A nanobody against an RNA polymerase sigma factor from Planococcaceae

The starting design was a 115-residue nanobody, set with all three of its CDR loops against a largely helical surface of an RNA polymerase sigma factor from Planococcaceae.

Target sequence: MDTQETVAQWYDDYGEAIFTYILMMVKDYQHAEDLTQETFVKAYRKHDTFLHQSSIKTWLFSIAQNTTKDYLRKKNPLQHYLDLSLNDRDLAPLPHQLMEMNEREVVLIHTLQKLKPSYRQVIVLRKLKEFSTKETAEVLGWSDSKVKSTLQRGLQELKYKLIEGGFRYEAII

Starting nanobody: QVQLVESGGALVQPGGSLRLSCAASGFTISRSEVRWYRQAPGKEREWVAGMVPKSGRASYEDSVKGRFTISRDDARNTVYLQMNSLKPEDTAVYYCNVLRIISYWGQGTQVTVSS

Folding the sequences together gives this model.
């Protein structure tokens, strides 16, 4: 199987998971689509440098994380104004997971979006995507101890925000 | 409401076979990553097998490759784990896991392999 076929298979297998992760971080459908495509373009270019010391999924998520971080650092104000003018496009097609969200999932997503990025990232990877501590450390470029401590503080803040919103943590997560 | 209900756990002899089922409700199983985990007494829960959404490509933990097969029946909204050539070390509670927006777990089904 050549490189193009291999990366196409990765997109089929992991593209939706990568997209939903990025969407949680950038909160904009079109930007999340663009960053997902960029992630797989980078995966194609970096194919030869993959050392197989982690799973393909973990490696792809690390590329997605770095791509998203670079985007967020640069911010494009003109793009944000265009997106605001298209607010009625929130009816645009979404992955089936997002279209089938129940009230519990909606509450969790909205509450996660109130957290600072480091808490949101580690909670999504560890608790929503079920990455191990080691895998999460690889994706974020952190030590295992930083993952553990940041997750602990992030979950405490999430619990506080849920209670503040009138919900019980155990009923949501 | 999202629910996962595992069934099919039993006592079997070494070398035997067993099929576990995980019936899902409240969402479409084929659009989610599904996994099987197991937990032996006194041990941490460990990943056994997984299946990606849509295409259904499967992956397995090394100790079960060639013996276990994960599969999905989209019409019944159910995922299965076919377990062949069972060994005593396969004894555990088996859990179905689904990765949606959040992670969902069933309550587990007991598999015991002993002579």

Residues are numbered sequentially along each chain, without an antibody numbering scheme. CDR1 reached the target's His96 and Lys57, and CDR2 lay over its Asp13 and Tyr14. CDR3 mixed nonpolar packing with polar bonds to the target's Glu100, Glu105 and Glu130. All structures and binding changes described here are computational predictions, not observations. Each step changed the reference, meaning the best nanobody so far, and was compared with it.

The first step combined E33I and I102A. The binder's Glu33 had formed a salt bridge with target Lys57, while Ile102 had rested on Glu105, Leu108 and Leu128. Computed binding went down sharply. No reliable pose emerged, and the loss of either the charge pair or the packing could have been responsible.

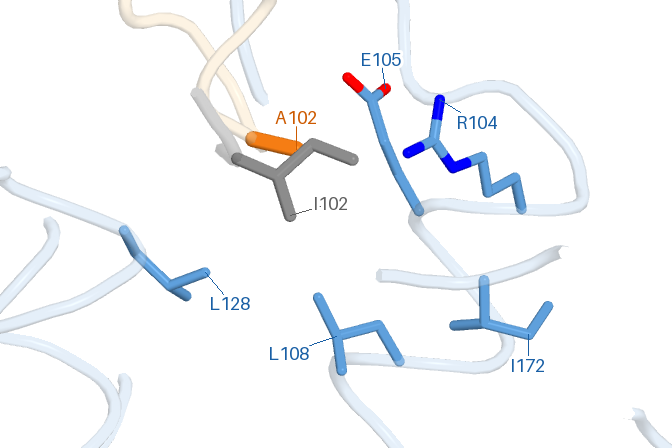
I102A on the reference pose near target Glu105, Leu108 and Leu128, with the old side chain gray, the new orange and target residues blue. Only one of the repeated predictions is pictured each time, with dashes for its possible hydrogen bonds; the discussion ignores those that don't recur across predictions.

Next came R57S, S103L and Y104Q. The binder's Arg57 had bonded to target Asp13 and Tyr14, Ser103 to Glu130, and Tyr104 to Glu105. This variant ranked far lower and could not be placed with confidence. Polar bonds to several acidic residues were disturbed together, so their separate importance remained unclear.

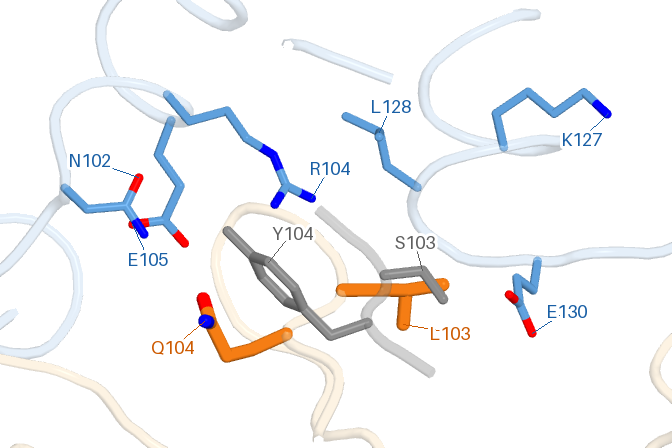
S103L and Y104Q near target Glu105 and Glu130.

Step 3 introduced I101P, I102V and S103R, in CDR3. Ile101 had nestled among target Gln97, Leu98, Met101, Glu105 and Ile109, alongside the packing of Ile102 and the hydrogen bond of Ser103. The changes were predicted to impair binding severely, leaving no dependable pose. Proline restricts the backbone and may have distorted the loop, though it was not tested alone.

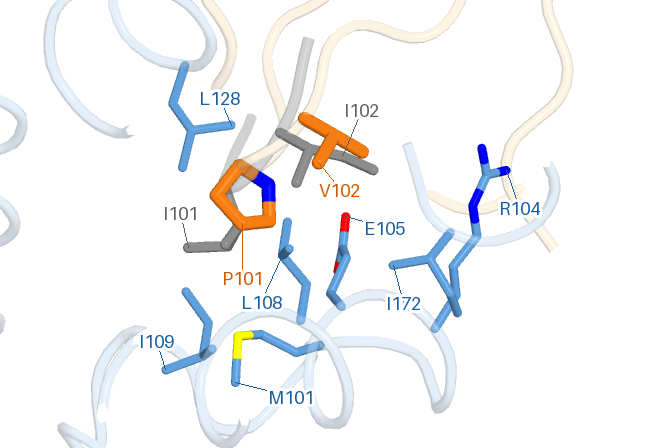
I101P and I102V near target Met101, Leu108 and Ile109.

In step 4, R31H and R100L accompanied S103N. The binder's Arg31 had contacted target His96 and Gln97, Arg100 had formed salt bridges with Glu100 and Glu105, and Ser103 had bonded to Glu130. Computed binding fell steeply, and the pose became uncertain. Removing positive charge opposite an acidic surface was a plausible cause.

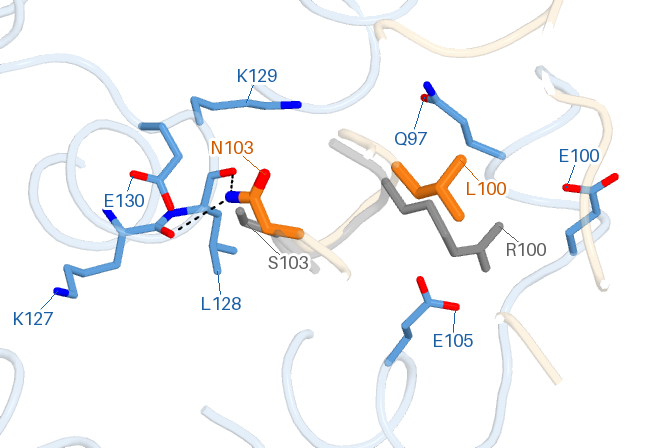
S103N and R100L near target Glu100, Glu105 and Glu130.

Step 5 paired R57S with R100L, replacing the arginines that had engaged target Asp13 and Tyr14, and Glu100 and Glu105, respectively. The design ranked lower. Ser57 found no lasting partner and Leu100 only grazed target Thr20 and Lys129. New contacts from the binder's Arg35 and Pro53 apparently did not make up for the missing salt bridges.

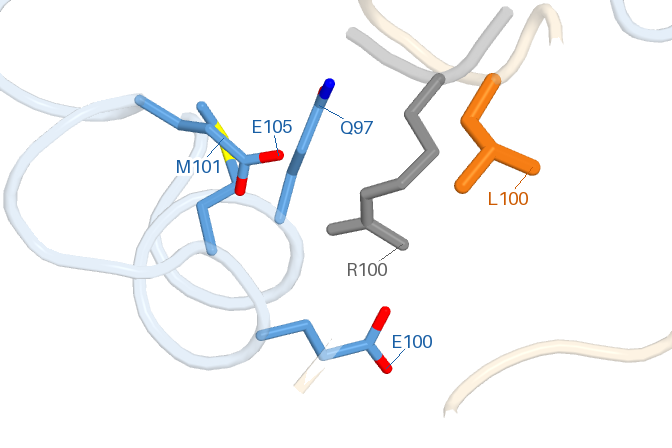
R100L near target Glu100 and Glu105.

Step 6 made the single change R35S in CDR1, where the binder's arginine had sat close to the target's positively charged Lys57. It was predicted to improve binding and became the reference. Ser35 made no persistent contact, and Arg31 lost its backbone bond to target Gln97, so the benefit probably came from relieving repulsion between like charges.

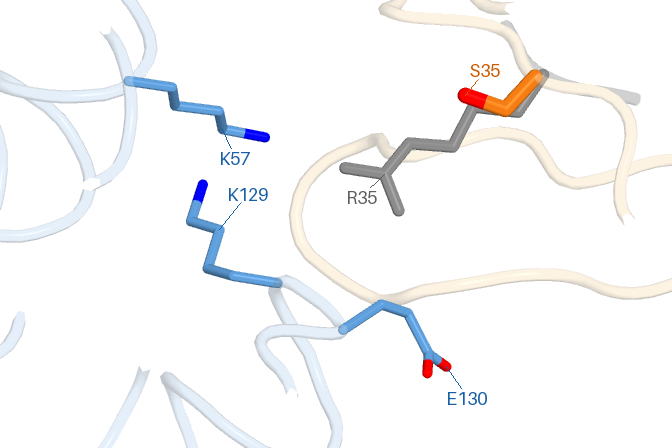
R35S near target Lys57.

V52I and I102Y followed. The binder's Val52 had lain against target Asp13 and Tyr14, and Ile102 against Arg104, Glu105, Leu108 and Leu128. The pair ranked much lower, with no trustworthy pose. Both replacements were larger, which suggested crowding at one site or both.

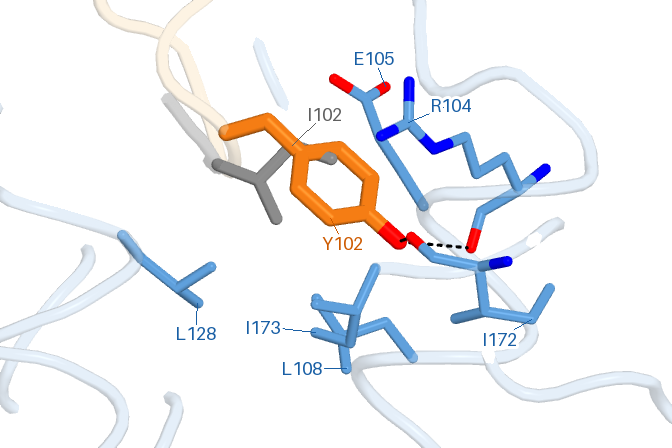
I102Y near target Arg104, Leu108 and Leu128.

Step 8 applied E33S and L99G to the binder residues that had paired with target Lys57 and packed against Lys129 and Glu130, respectively. Computed binding went down. Neither small residue kept a steady contact, and Arg100 and Tyr104 lost their side-chain bonds to target Glu105, although Arg100 gained Glu16. The lost anchoring may have let CDR3 shift.

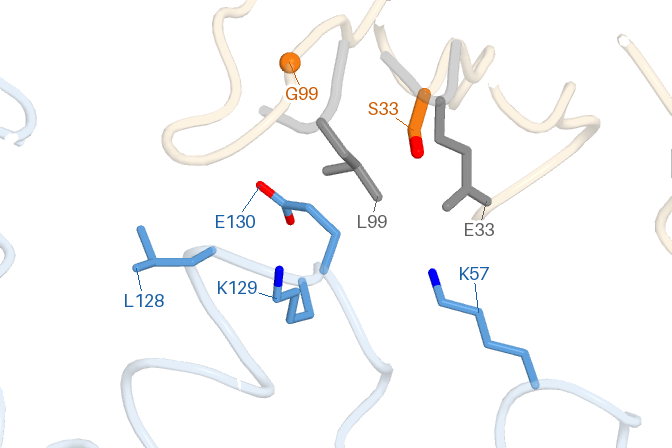
L99G and E33S near target Lys57, Lys129 and Glu130.

In step 9, I102R alone replaced the isoleucine lying across target Arg104, Glu105, Leu108 and Leu128. This was predicted to impair binding. The arginine still touched both leucines and hydrogen-bonded to the backbone of target Ile172 and Ile173. Placing a charge among nonpolar residues, near the target's own Arg104, may have cost more than those bonds returned.

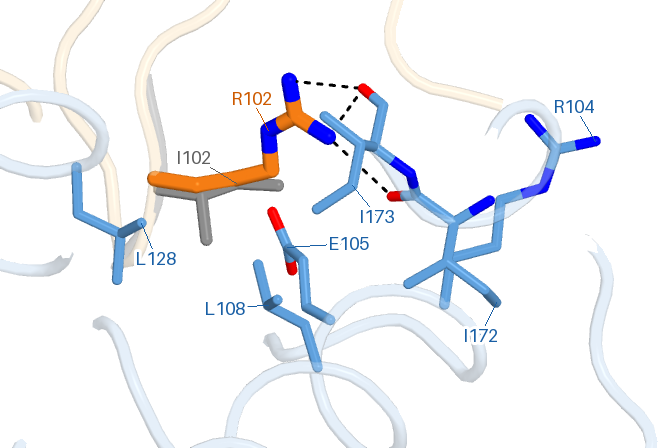
I102R near target Leu108, Leu128, Ile172 and Ile173.

Step 10 brought R31H and S32Y into CDR1. In the reference, Arg31 had formed a salt bridge with target Glu16, and Ser32 had no regular partner. Computed binding went up, and both changes were carried forward. His31 packed against target His96, Tyr32 lay on Gln97 and bonded to the His96 backbone, and both hydrogen-bonded to Glu100. Together the rings probably covered this patch more fully.

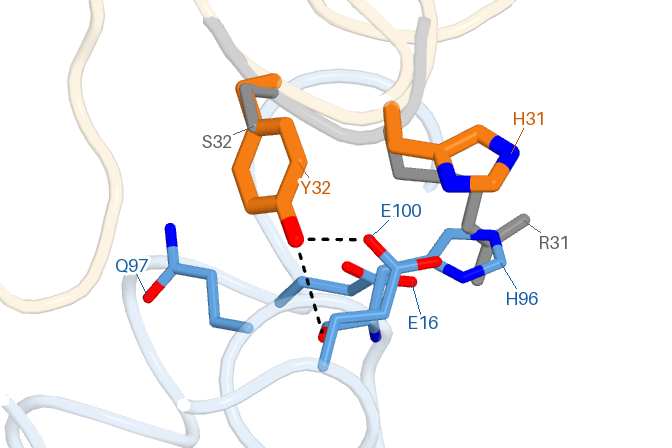
R31H and S32Y near target His96, Gln97 and Glu100.

R100I then replaced the binder arginine that had bonded to the backbone of target Glu100 and formed a salt bridge with Glu105. On its own, it ranked far lower and yielded no credible pose. Isoleucine can supply neither interaction, which pointed to a need for a long, positive hydrogen-bond donor here.

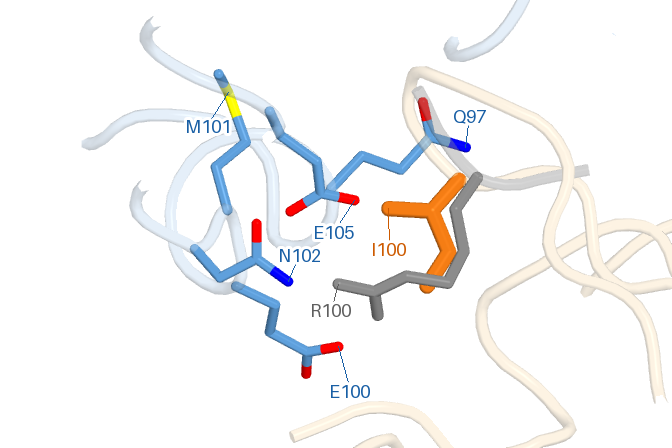
R100I near target Glu100 and Glu105.

Step 12 tested R57K in CDR2, where the arginine had contacted target Gln9 and paired with Asp13. Computed binding declined. Lysine kept the salt bridge but lost Gln9, perhaps because its amine cannot span partners as arginine's broad guanidinium group can. Charge alone did not seem to determine this position's value.

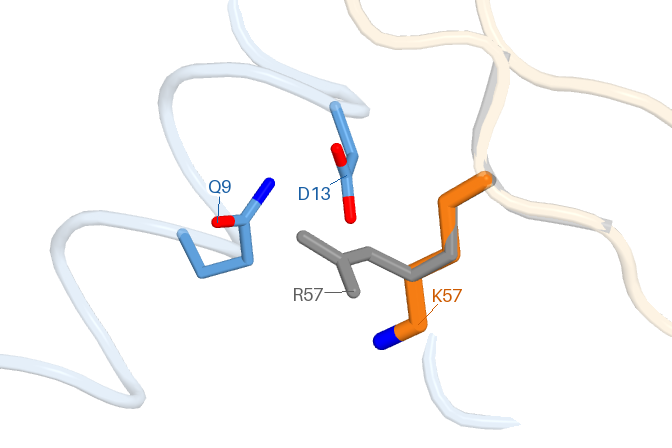
R57K near target Gln9 and Asp13.

Step 13 joined P53V and L99F. The binder's Pro53 had only brushed target Asp13, whereas Leu99 had packed against Lys129 and Glu130. A large impairment of binding was predicted, and no pose was secure. Either a changed CDR2 shape or an ill-fitting ring at position 99 could have explained it.

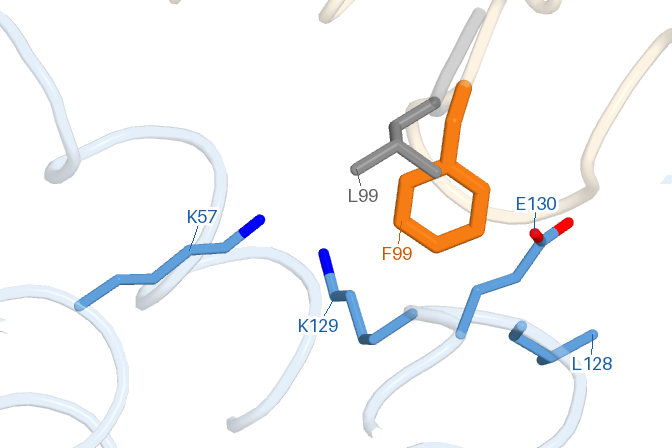
L99F near target Lys129 and Glu130.

S103I, in step 14, replaced the binder serine that had hydrogen-bonded to target Glu130. The variant ranked lower. Isoleucine packed against target Leu128 and Glu130 but offered no hydroxyl, and the binder's Trp105 also lost its bond to Glu130. That carboxylate appeared to be better served by a small donor than by nonpolar bulk.

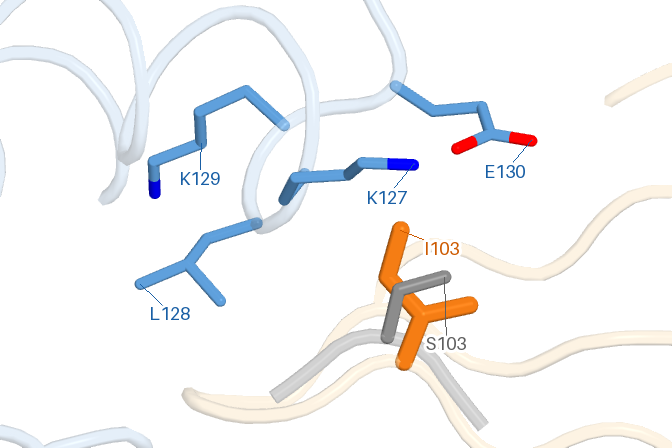
S103I near target Leu128 and Glu130.

Step 15 combined V52F, I101H and Y104N. Val52 had covered target Asp13 and Tyr14, Ile101 had sat in a pocket including Met24, Met101 and Ile109, and Tyr104 had bonded to Asn102 and Glu105. Computed binding dropped greatly, with no convincing pose. A polar ring may have suited that largely nonpolar pocket poorly, but the other changes could also have contributed.

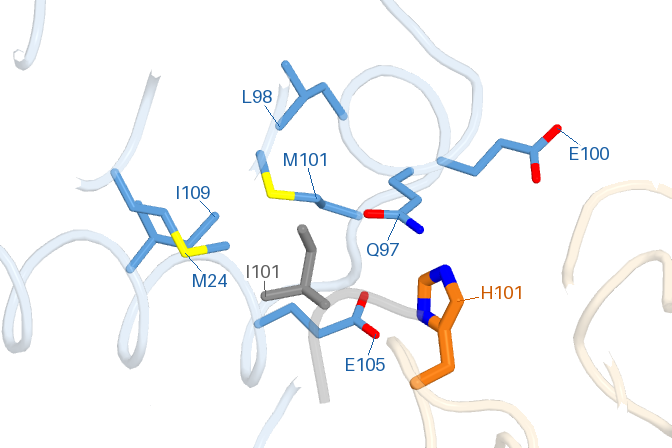
I101H on the reference pose near target Met24, Met101 and Ile109.

In step 16, H31V and Y32V were made with S103F. The CDR1 rings had engaged target His96, Gln97 and Glu100, and Ser103 had bonded to Glu130. The result ranked far lower and lacked a well-defined pose. Shortened CDR1 side chains and the missing serine hydroxyl were both possible causes.

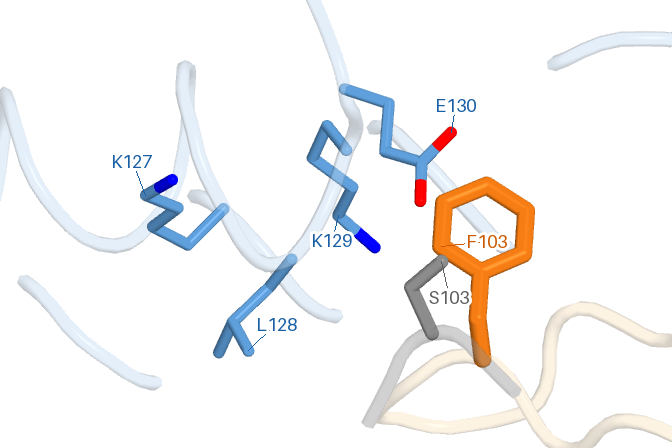
S103F near target Leu128 and Glu130.

Step 17 comprised Y32F, R100H and Y104W. Tyr32 had hydrogen-bonded to target His96 and Glu100, Arg100 to Glu100 and Glu105, and Tyr104 to Asn102 and Glu105. These changes were predicted to impair binding. Phe32 still packed against target His96, Gln97 and Glu100. His100 bonded to Glu105 without a salt bridge and Trp104 scarcely reached it, suggesting a looser hold on that glutamate.

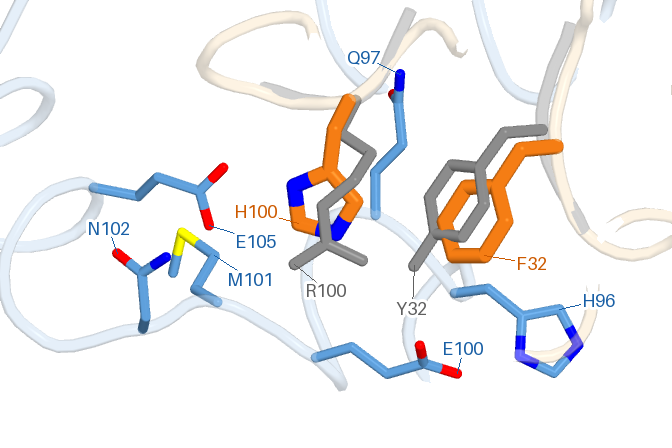
R100H and Y32F near target His96, Glu100 and Glu105.

Step 18 combined Y32F, R57G and I102A. Tyr32 had engaged target His96, Gln97 and Glu100, Arg57 had held Gln9 and Asp13, and Ile102 had rested on Arg104, Glu105 and Leu108. Computed binding went up, and this variant became the reference. Phe32 packed on the same patch, Gly57 had no stable contact, and Ala102 made only glancing ones. The binder's His31, Arg100 and Ile101 gained contacts with target Glu100, Gln97 and Thr20, respectively. The loops may have settled closer, but the contacts did not clearly explain the gain, and no change was isolated. The tolerance of I102A here cast suspicion on E33I in the first step, although the backgrounds differed.

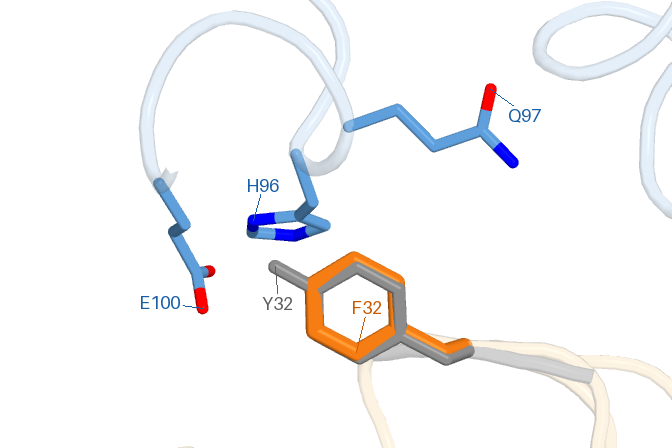
Y32F near target His96, Gln97 and Glu100.

This design, carrying R31H, S32F, R35S, R57G and I102A, was the best overall. It ranked far higher than the start, and its interface was predicted with confidence.

Final nanobody: QVQLVESGGALVQPGGSLRLSCAASGFTISHFEVSWYRQAPGKEREWVAGMVPKSGGASYEDSVKGRFTISRDDARNTVYLQMNSLKPEDTAVYYCNVLRIASYWGQGTQVTVSS

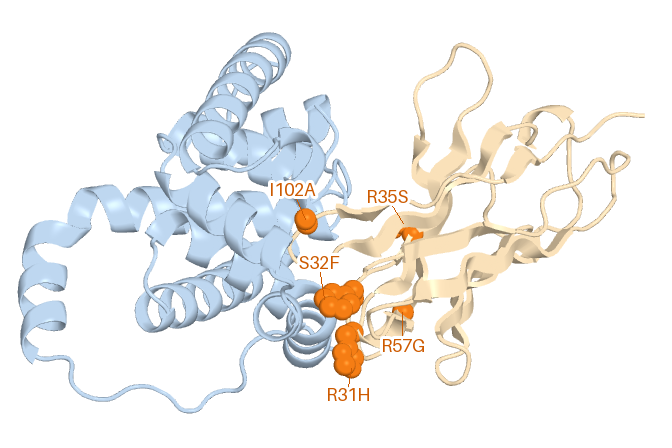
The final complex, with the target pale blue, the binder pale orange and side chains that differ from the start as orange spheres.

For this target, the predictions favored a CDR3 that supplied donors to acidic residues: Arg100 and Tyr104 for target Glu105, and Ser103, with framework Trp105, for Glu130. Single changes supported Arg100 and Ser103 most directly. The aliphatic Ile101 and Leu99 supplied packing, against target Met101 and Ile109, and Lys129 and Glu130, respectively, though neither was changed alone. In CDR1, the favored arrangement placed rings at positions 31 and 32 over target His96 to Glu100, with acidic Glu33 and a small, neutral residue at 35 facing Lys57. In CDR2, Val52, Lys54 and Ser55 met target Asp12 to Tyr14, while Arg57 could be relinquished in combination with other changes, as could Ile102 in CDR3. The predictions disfavored positive charge at binder positions 35 and 102, nonpolar replacements at 100 and 103, and, less certainly, large rings at 52, 99 and 102.